Side-chain variation in a minibinder against a yeast 2'-phosphotransferase

The target is the 2'-phosphotransferase of Saccharomycetales.

Target sequence: MPPPDKARRDVLISKALSYLLRHGAEKEKLSIDDQGYVKISDVLSHQRLKSLKTTRDDINRIVQENDKKRFTIKDDMICANQGHSLKAVKNDNLTPMTVDELNQLRIYHGTYRTKLPLIKSSGGLSKMNRNHIHFTCEQYSTCSGIRYNANVLIYINASKCIEHGIVFYKSLNNVILTSGDKDGKLSWEFIDRIVGLDGNEINKEQV

Starting minibinder sequence: SSANFFEAQDAFRDSPKYREMERVFTEDEQDELFDNYYQIHDRAGNLPVQRGVDLIGDIFEAMKRGEKVDQDEFVRKLQ

Computed backbone of the complex, before any changes:
């Protein structure tokens, strides 16, 4: 019988990893490189992970079993694949995408329908307190996790974005990322269409 | 200390509001919620555990209403 403590423990380890690798490395005195990698030994030595009795095998399992592929291990180093707020982490481990690549893809941002008026009134999608705006690519969608937790998909016109100087990157886990324009935004006008999970289109002009 | 902010997260995970969050937020929105919590908590200082739980809940309710999470405003409210 799998004990509830082990399943809960894995969730707690994963949340601690997300905190340390995305936001807290410098405050917690972990060395993080400009690609977001931290030594796994340093992570395991952190008080939170020690209190959970975390082992390297736990880290390996959580990285391998994560449906969202939140983390990458490279040798003895680990990084979060996206979601950083740390300024020390650059775009160096992100691959710029060409217009031809993006024109072959349908990319969307999944969200709550109730956020649409705010997105529109603020001028578009915003990276807010993160380094990038995050998109899912349908063509990479063997791991689409949006069926239960989003009620709208916001599709963007990538060609129009690129014509206006917007650069897109692909992360190690195939998330599509952009820092947006100079204000960290992707203009409302670049939204191609908005679709509910029932497949019905929402008229973006009536939002 | 960082122990309080992890303990608040743990306590929130055991709450009915956490189960609502799992049902109504995408994984990206859940990540955004906790990213905001971590940054706000870090700026506000060492909050008592119950205030940390309340903070997570308040961020969830703001995001559920489609509101912008203004971290400066949240930090000021915790003064």

All structures and effects on binding described here are predicted by computation, and none has been measured.

The first round applies p.Phe6Val/p.Asn36Val/p.Gln39Ala to the starting design, the initial baseline. In binder helix 1, Phe6 rests against target Ala16, Tyr19 and Arg48; in helix 3, Asn36 hydrogen-bonds to target Asn129 and Gln39 makes only glancing contact. Benchmarked against the baseline, the variant ranks lower for predicted binding and is set aside. It cannot be placed reliably on the target. Valine may be too small to replace the phenyl ring, although the three effects cannot be separated.

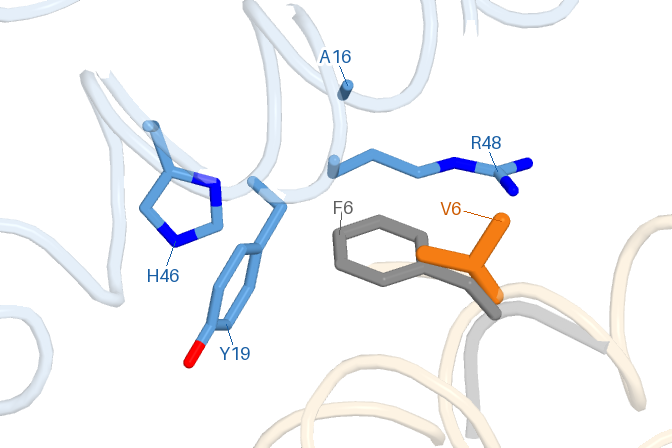
The p.Phe6Val site, overlaid on the baseline pose, with the old side chain gray, the new one orange, and target Ala16, Tyr19, His46 and Arg48 blue. These views use one predicted model apiece and draw its polar contacts as dashes; the text follows the consensus of the predictions, so the two can differ.

The second round makes p.Gly66Ser, at a loop glycine that grazes target Leu118. Against the target, this form is predicted to perform on a par with the baseline, which is retained, as in every tie. Serine brushes target Lys115 and Leu118, and binder Glu67 meets target Ile119, contacts probably too peripheral to matter.

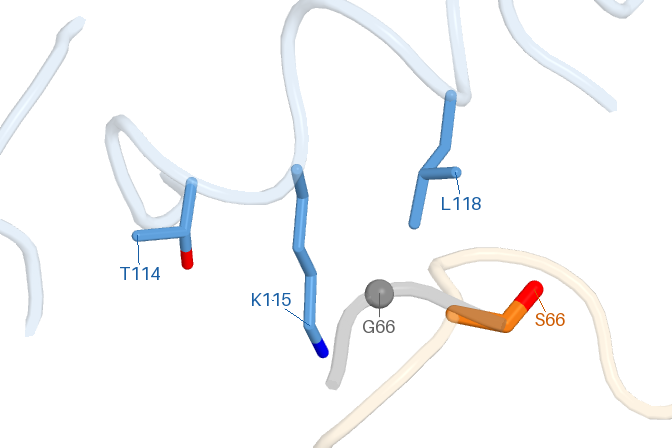
The p.Gly66Ser site beside target Thr114, Lys115 and Leu118.

In p.Val24Ala/p.Glu27Asp/p.Gln30Ile, the best-connected residue is Glu27 of helix 3, which lies against target Lys68 and forms a salt bridge with target Arg70. Binder Val24 skims target Tyr112, and Gln30 has no lasting contact. The variant's predicted affinity is seemingly the same as the baseline's. The shorter Asp27 pairs with target Lys68 instead, so one salt bridge may substitute for another.

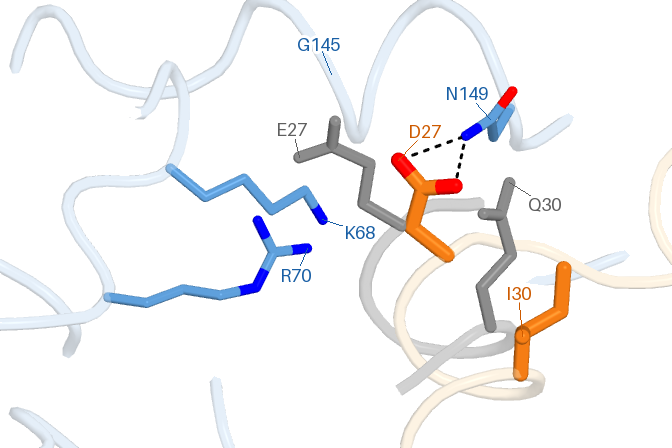
The p.Glu27Asp/p.Gln30Ile sites with target Lys68, Arg70, Gly145 and Asn149.

Next, p.Glu32Leu replaces a helix 3 acid that only just reaches target Arg130. When binding is modelled, the result is parity with the baseline. Leucine remains equally marginal, suggesting that this charge is dispensable. Binder Asp28 switches its salt bridge from target Lys68 to Arg130, while contacts with target Met128 and Asn129 lapse.

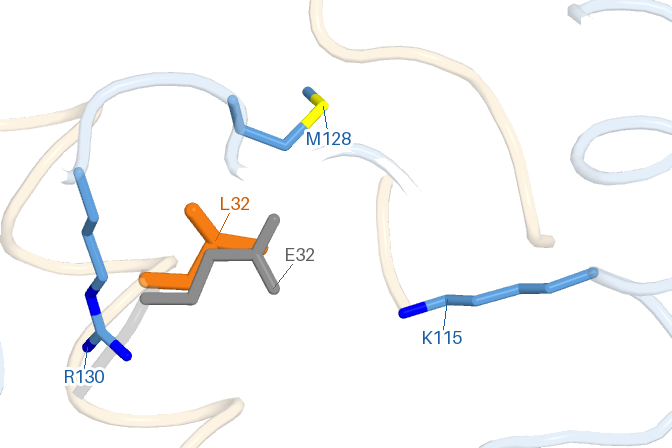
The p.Glu32Leu site with target Lys115, Met128 and Arg130.

The fifth round combines p.Phe5Tyr/p.Arg13Glu/p.Glu67Ser. In helix 1, Phe5 touches target Tyr19 and Arg13 touches target Leu12, whereas loop residue Glu67 has no stable partner. It seems from the prediction that the variant binds about as strongly as the baseline. Tyr5 keeps its contact and adds a hydrogen bond to target Lys27, and Glu13 trades its packing for a salt bridge with target Lys15. These polar bonds may only repay the lost packing and the cost of displacing water.

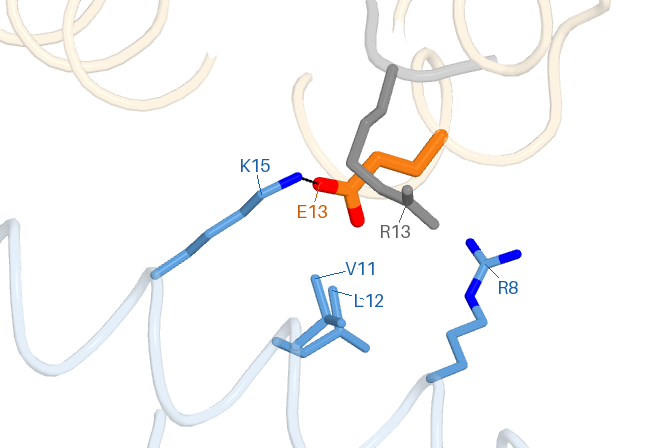
The p.Arg13Glu site with target Arg8, Val11, Leu12 and Lys15.

The mutation p.Tyr38Arg alters a helix 3 tyrosine that sits against target Tyr19 and His23 and hydrogen-bonds to the backbone of target Lys15. Set against the baseline, the variant ranks about equally for predicted binding. Arginine loses the hydrogen bond but still meets both rings, while several contacts elsewhere rearrange. Its long chain and flat guanidinium group plausibly stand in for the aromatic surface.

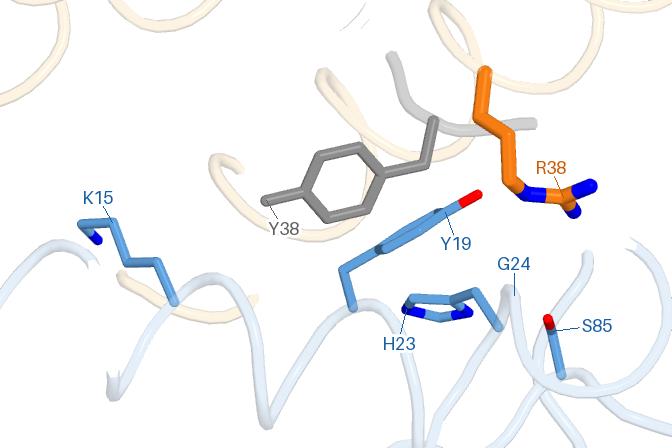
The p.Tyr38Arg site with target Lys15, Tyr19 and His23.

The seventh round, p.Asp28Leu, changes a helix 3 aspartate that forms a salt bridge with target Lys68. This form is predicted to perform far worse than the baseline and is dropped. No dependable binding arrangement emerges. Because that particular bridge disappears harmlessly in the fourth and sixth rounds, the likelier cause is the replacement of a small acid with a hydrophobic group in polar, positively charged surroundings.

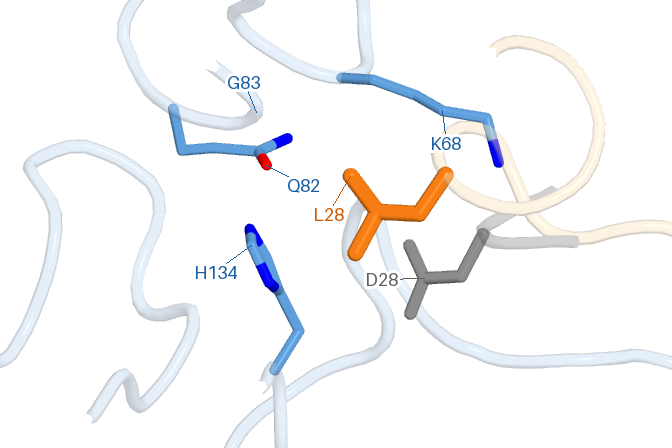
The p.Asp28Leu site with target Lys68, Gln82, Gly83 and His134.

With p.Arg23Glu, the charge is reversed at a helix 2 position that has no persistent target contact. The computed affinity appears about the same as the baseline's. Glu23 gains a hydrogen bond to target Tyr112, but it involves the backbone, and the side-chain charge seems to count for little.

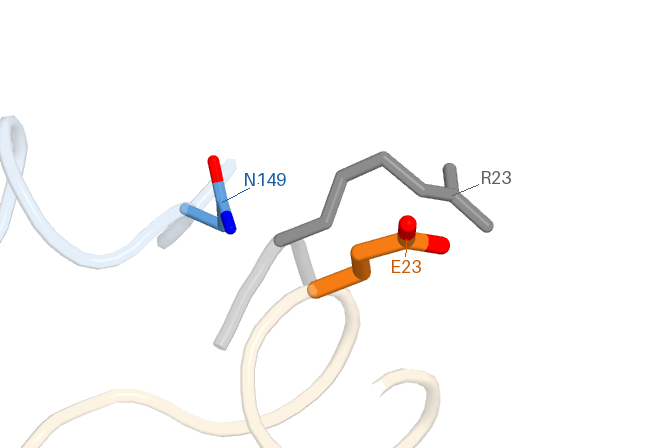
The p.Arg23Glu site with target Asn149.

The ninth round introduces p.Glu29Phe/p.Asp31Thr/p.Asp35Asn into helix 3. Glu29 hydrogen-bonds to target Thr111, Asp31 pairs with target Arg22 and Arg70, and Asp35 bridges target Arg22 and Arg130 while also bonding to target His23. For modelled binding, the result is a loss relative to the baseline, which stands. The variant's position on the target is uncertain. Removing carboxylates from a cluster of arginines is a plausible cause, though no single mutation can be blamed.

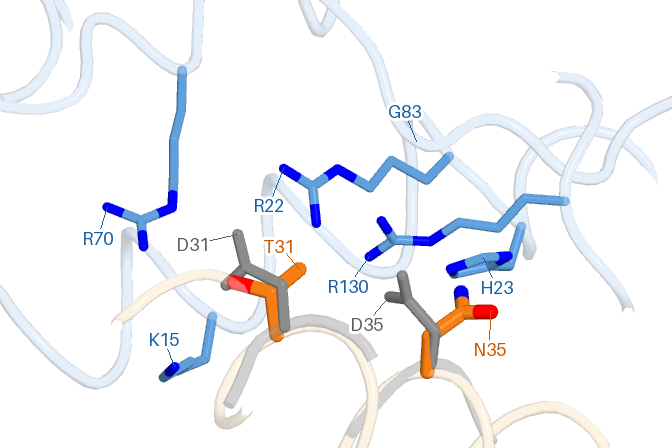
The p.Asp31Thr/p.Asp35Asn sites, overlaid on the baseline pose, with target Arg22, His23, Arg70 and Arg130.

In p.Asp10Leu/p.Thr26Leu/p.Tyr38Gln, three separate contacts are involved. Asp10 of helix 1 pairs with target Arg48, loop residue Thr26 lies along target Asn149 and Ala150 with a main-chain hydrogen bond to the former, and Tyr38 covers target Tyr19 and His23. The variant is expected to bind less strongly than the baseline and is not kept. Its contacts cannot be assigned with confidence, but losing a salt bridge and an aromatic surface could both contribute.

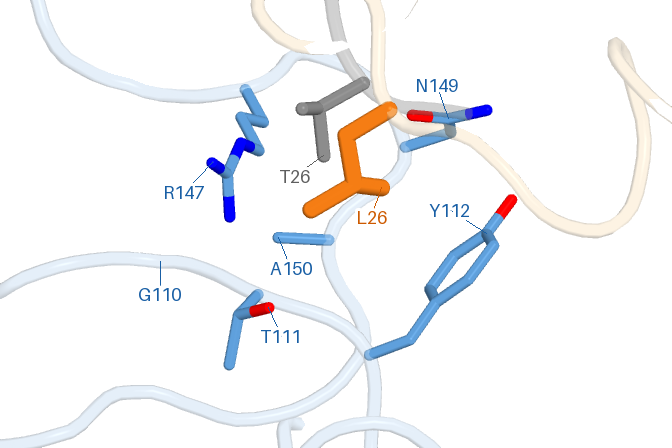
The p.Thr26Leu site with target Tyr112, Arg147, Asn149 and Ala150.

The eleventh round makes p.Arg13Met/p.Asp42Asn/p.Lys68Glu. Arg13 touches target Leu12, Asp42 of helix 3 forms a salt bridge with target Lys27, and the binder's own Lys68, in a loop, leans on target Met128. Seemingly, the variant's predicted affinity is far higher, and it becomes the baseline. Met13 lies across target Arg8, Leu12 and Lys15, with a backbone hydrogen bond to Arg8. Asn42 hydrogen-bonds to target Tyr19 and Lys27, and Glu68 grazes target Lys115. The binder also shifts, bringing its Val24 and Phe25 onto target Tyr148 and its Glu29 onto target Arg147. Methionine probably suits a leucine flanked by basic residues, since it covers their aliphatic stems without charge repulsion, but the gain belongs to the three mutations jointly.

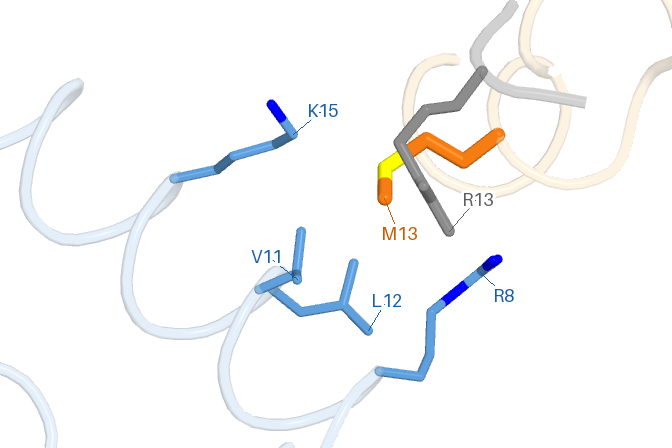
The p.Arg13Met site with target Arg8, Val11, Leu12 and Lys15.

On this background, p.Phe5Leu replaces the helix 1 ring that abuts target Tyr19. Benchmarked against the baseline, the variant ranks higher for predicted binding and is carried forward. Leu5 keeps the same partner, and binder Ser2 gains a hydrogen bond to target Glu28. The smaller side chain may let the start of the helix settle closer than phenylalanine or tyrosine allows.

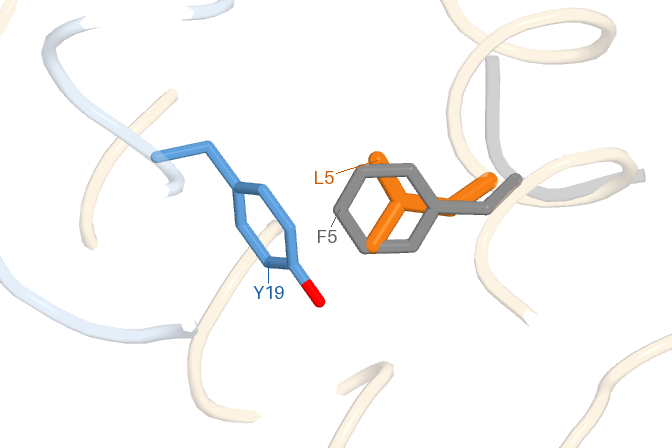
The p.Phe5Leu site with target Tyr19.

The thirteenth round tests p.Phe6Trp/p.Glu29Trp/p.Arg43Tyr. Phe6 still contacts target Ala16, Tyr19 and Arg48; in helix 3, Glu29 now engages target Arg147 and Tyr148, and Arg43 skims target Asn129. This form performs on a par with the baseline in the prediction and is not adopted. Trp6 keeps the same partners, Trp29 extends to target Ile146, and Tyr43 makes no lasting contact. The added bulk appears tolerated, with any benefit perhaps offset by packing lost at binder Gln9 and Val24.

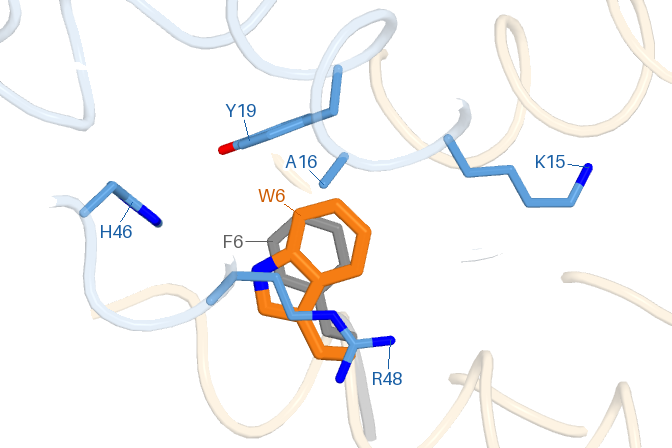
The p.Phe6Trp site with target Ala16, Tyr19 and Arg48.

The set p.Gly66Leu/p.Glu68Lys/p.Gln71His spans a loop and helix 5. Gly66 lightly touches target Tyr112 and Lys115, Glu68 rests on that same lysine, and Gln71 meets target Asn129. When binding is computed, the result is parity, and the baseline is unchanged. The binder repositions, with Leu66 against target Leu118 and Ile119, while its Lys68 and His71 make only faint contact. The new hydrophobic patch may merely compensate for packing lost at target Arg147 and Tyr148.

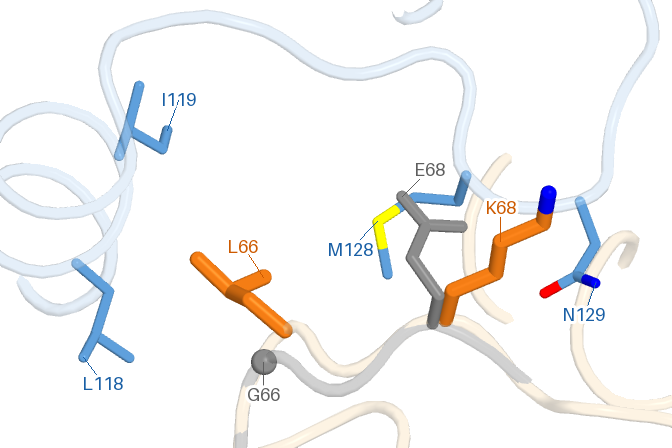
The p.Gly66Leu/p.Glu68Lys sites, with the baseline binder overlaid on the new pose, near target Leu118, Ile119, Met128 and Asn129.

The fifteenth round applies p.Phe6Thr/p.Glu27Tyr/p.Tyr38Trp. Phe6 occupies its patch at target Ala16, Tyr19 and Arg48, Glu27 pairs with target Arg70, and Tyr38 covers target Tyr19 and His23. It seems from the model that the variant binds less strongly than the baseline, and it is discarded. Thr6 reaches only target Arg48, and Tyr27 touches target Lys68 and Arg70 without a salt bridge. Trp38 spreads onto target Lys15 and Ser18, but this presumably fails to outweigh the lost ring and charge.

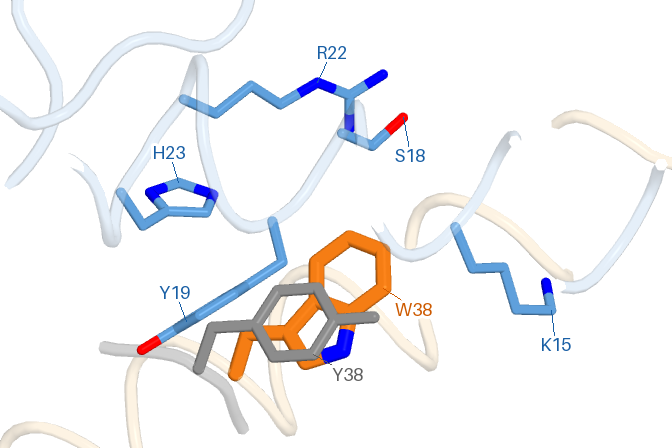
The p.Tyr38Trp site with target Lys15, Ser18, Tyr19 and His23.

In p.Glu7Ala/p.Thr26Lys/p.Glu68Lys, Glu7 of helix 1 has no regular partner, while in the loops Thr26 grazes target Ile146 and Glu68 rests on target Lys115. The variant's predicted affinity appears higher than the baseline's, and all three mutations are kept. Ala7 remains uninvolved, Lys26 lies against target Tyr148, and the restored binder Lys68 contacts target Lys115 and Met128. Packing by binder Val24 and Phe25 on target Tyr148 is lost, as is that of Glu29 on target Arg147. The long lysine stems may supply useful surface, but this exchange of contacts does not clearly explain the gain.

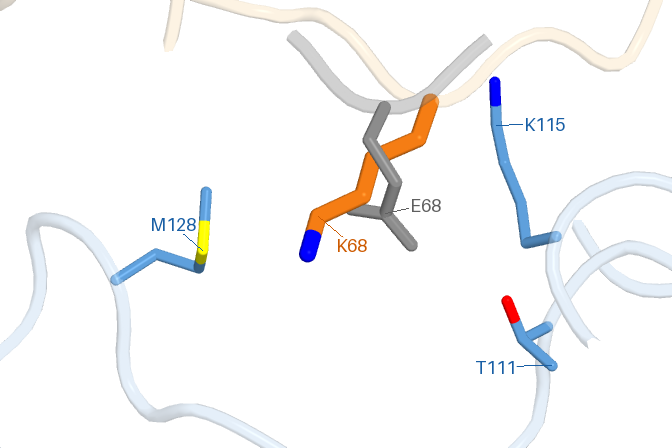
The p.Glu68Lys site with target Thr111, Lys115 and Met128.

The best design overall thus carries p.Phe5Leu/p.Glu7Ala/p.Arg13Met/p.Thr26Lys/p.Asp42Asn. It ranks far above the starting design for predicted binding, and its interface is modelled with confidence.

Final sequence: SSANLFAAQDAFMDSPKYREMERVFKEDEQDELFDNYYQIHNRAGNLPVQRGVDLIGDIFEAMKRGEKVDQDEFVRKLQ

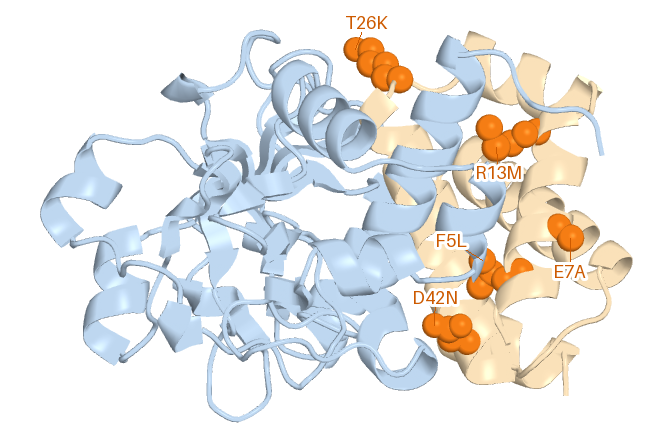
The final complex, with the target pale blue, the binder pale orange and side chains that differ from the start as orange spheres.

Taken together, the predictions favor a binder whose helix 1 packs against the target surface running from Arg8 to Tyr19. Leucine is preferred to phenylalanine at binder position 5, the only gain traced to a single mutation, and a large aromatic residue suits position 6. Binder Asp10 and Asp14 border this patch, pairing with target Arg48 and Arg8. Methionine at 13, asparagine at 42 and lysine at 26 are also favored, though each only as part of a combination.

In helix 3, the predictions favor acids at positions 27, 28, 31 and 35, facing target Arg22, Lys68, Arg70 and Arg130, and a broad side chain such as tyrosine or arginine at 38. They argue most clearly against leucine at 28, and also against combinations that shrink residue 6 or strip several acids from this helix. Additional peripheral contacts, such as those made from position 66, bring no evident predicted benefit.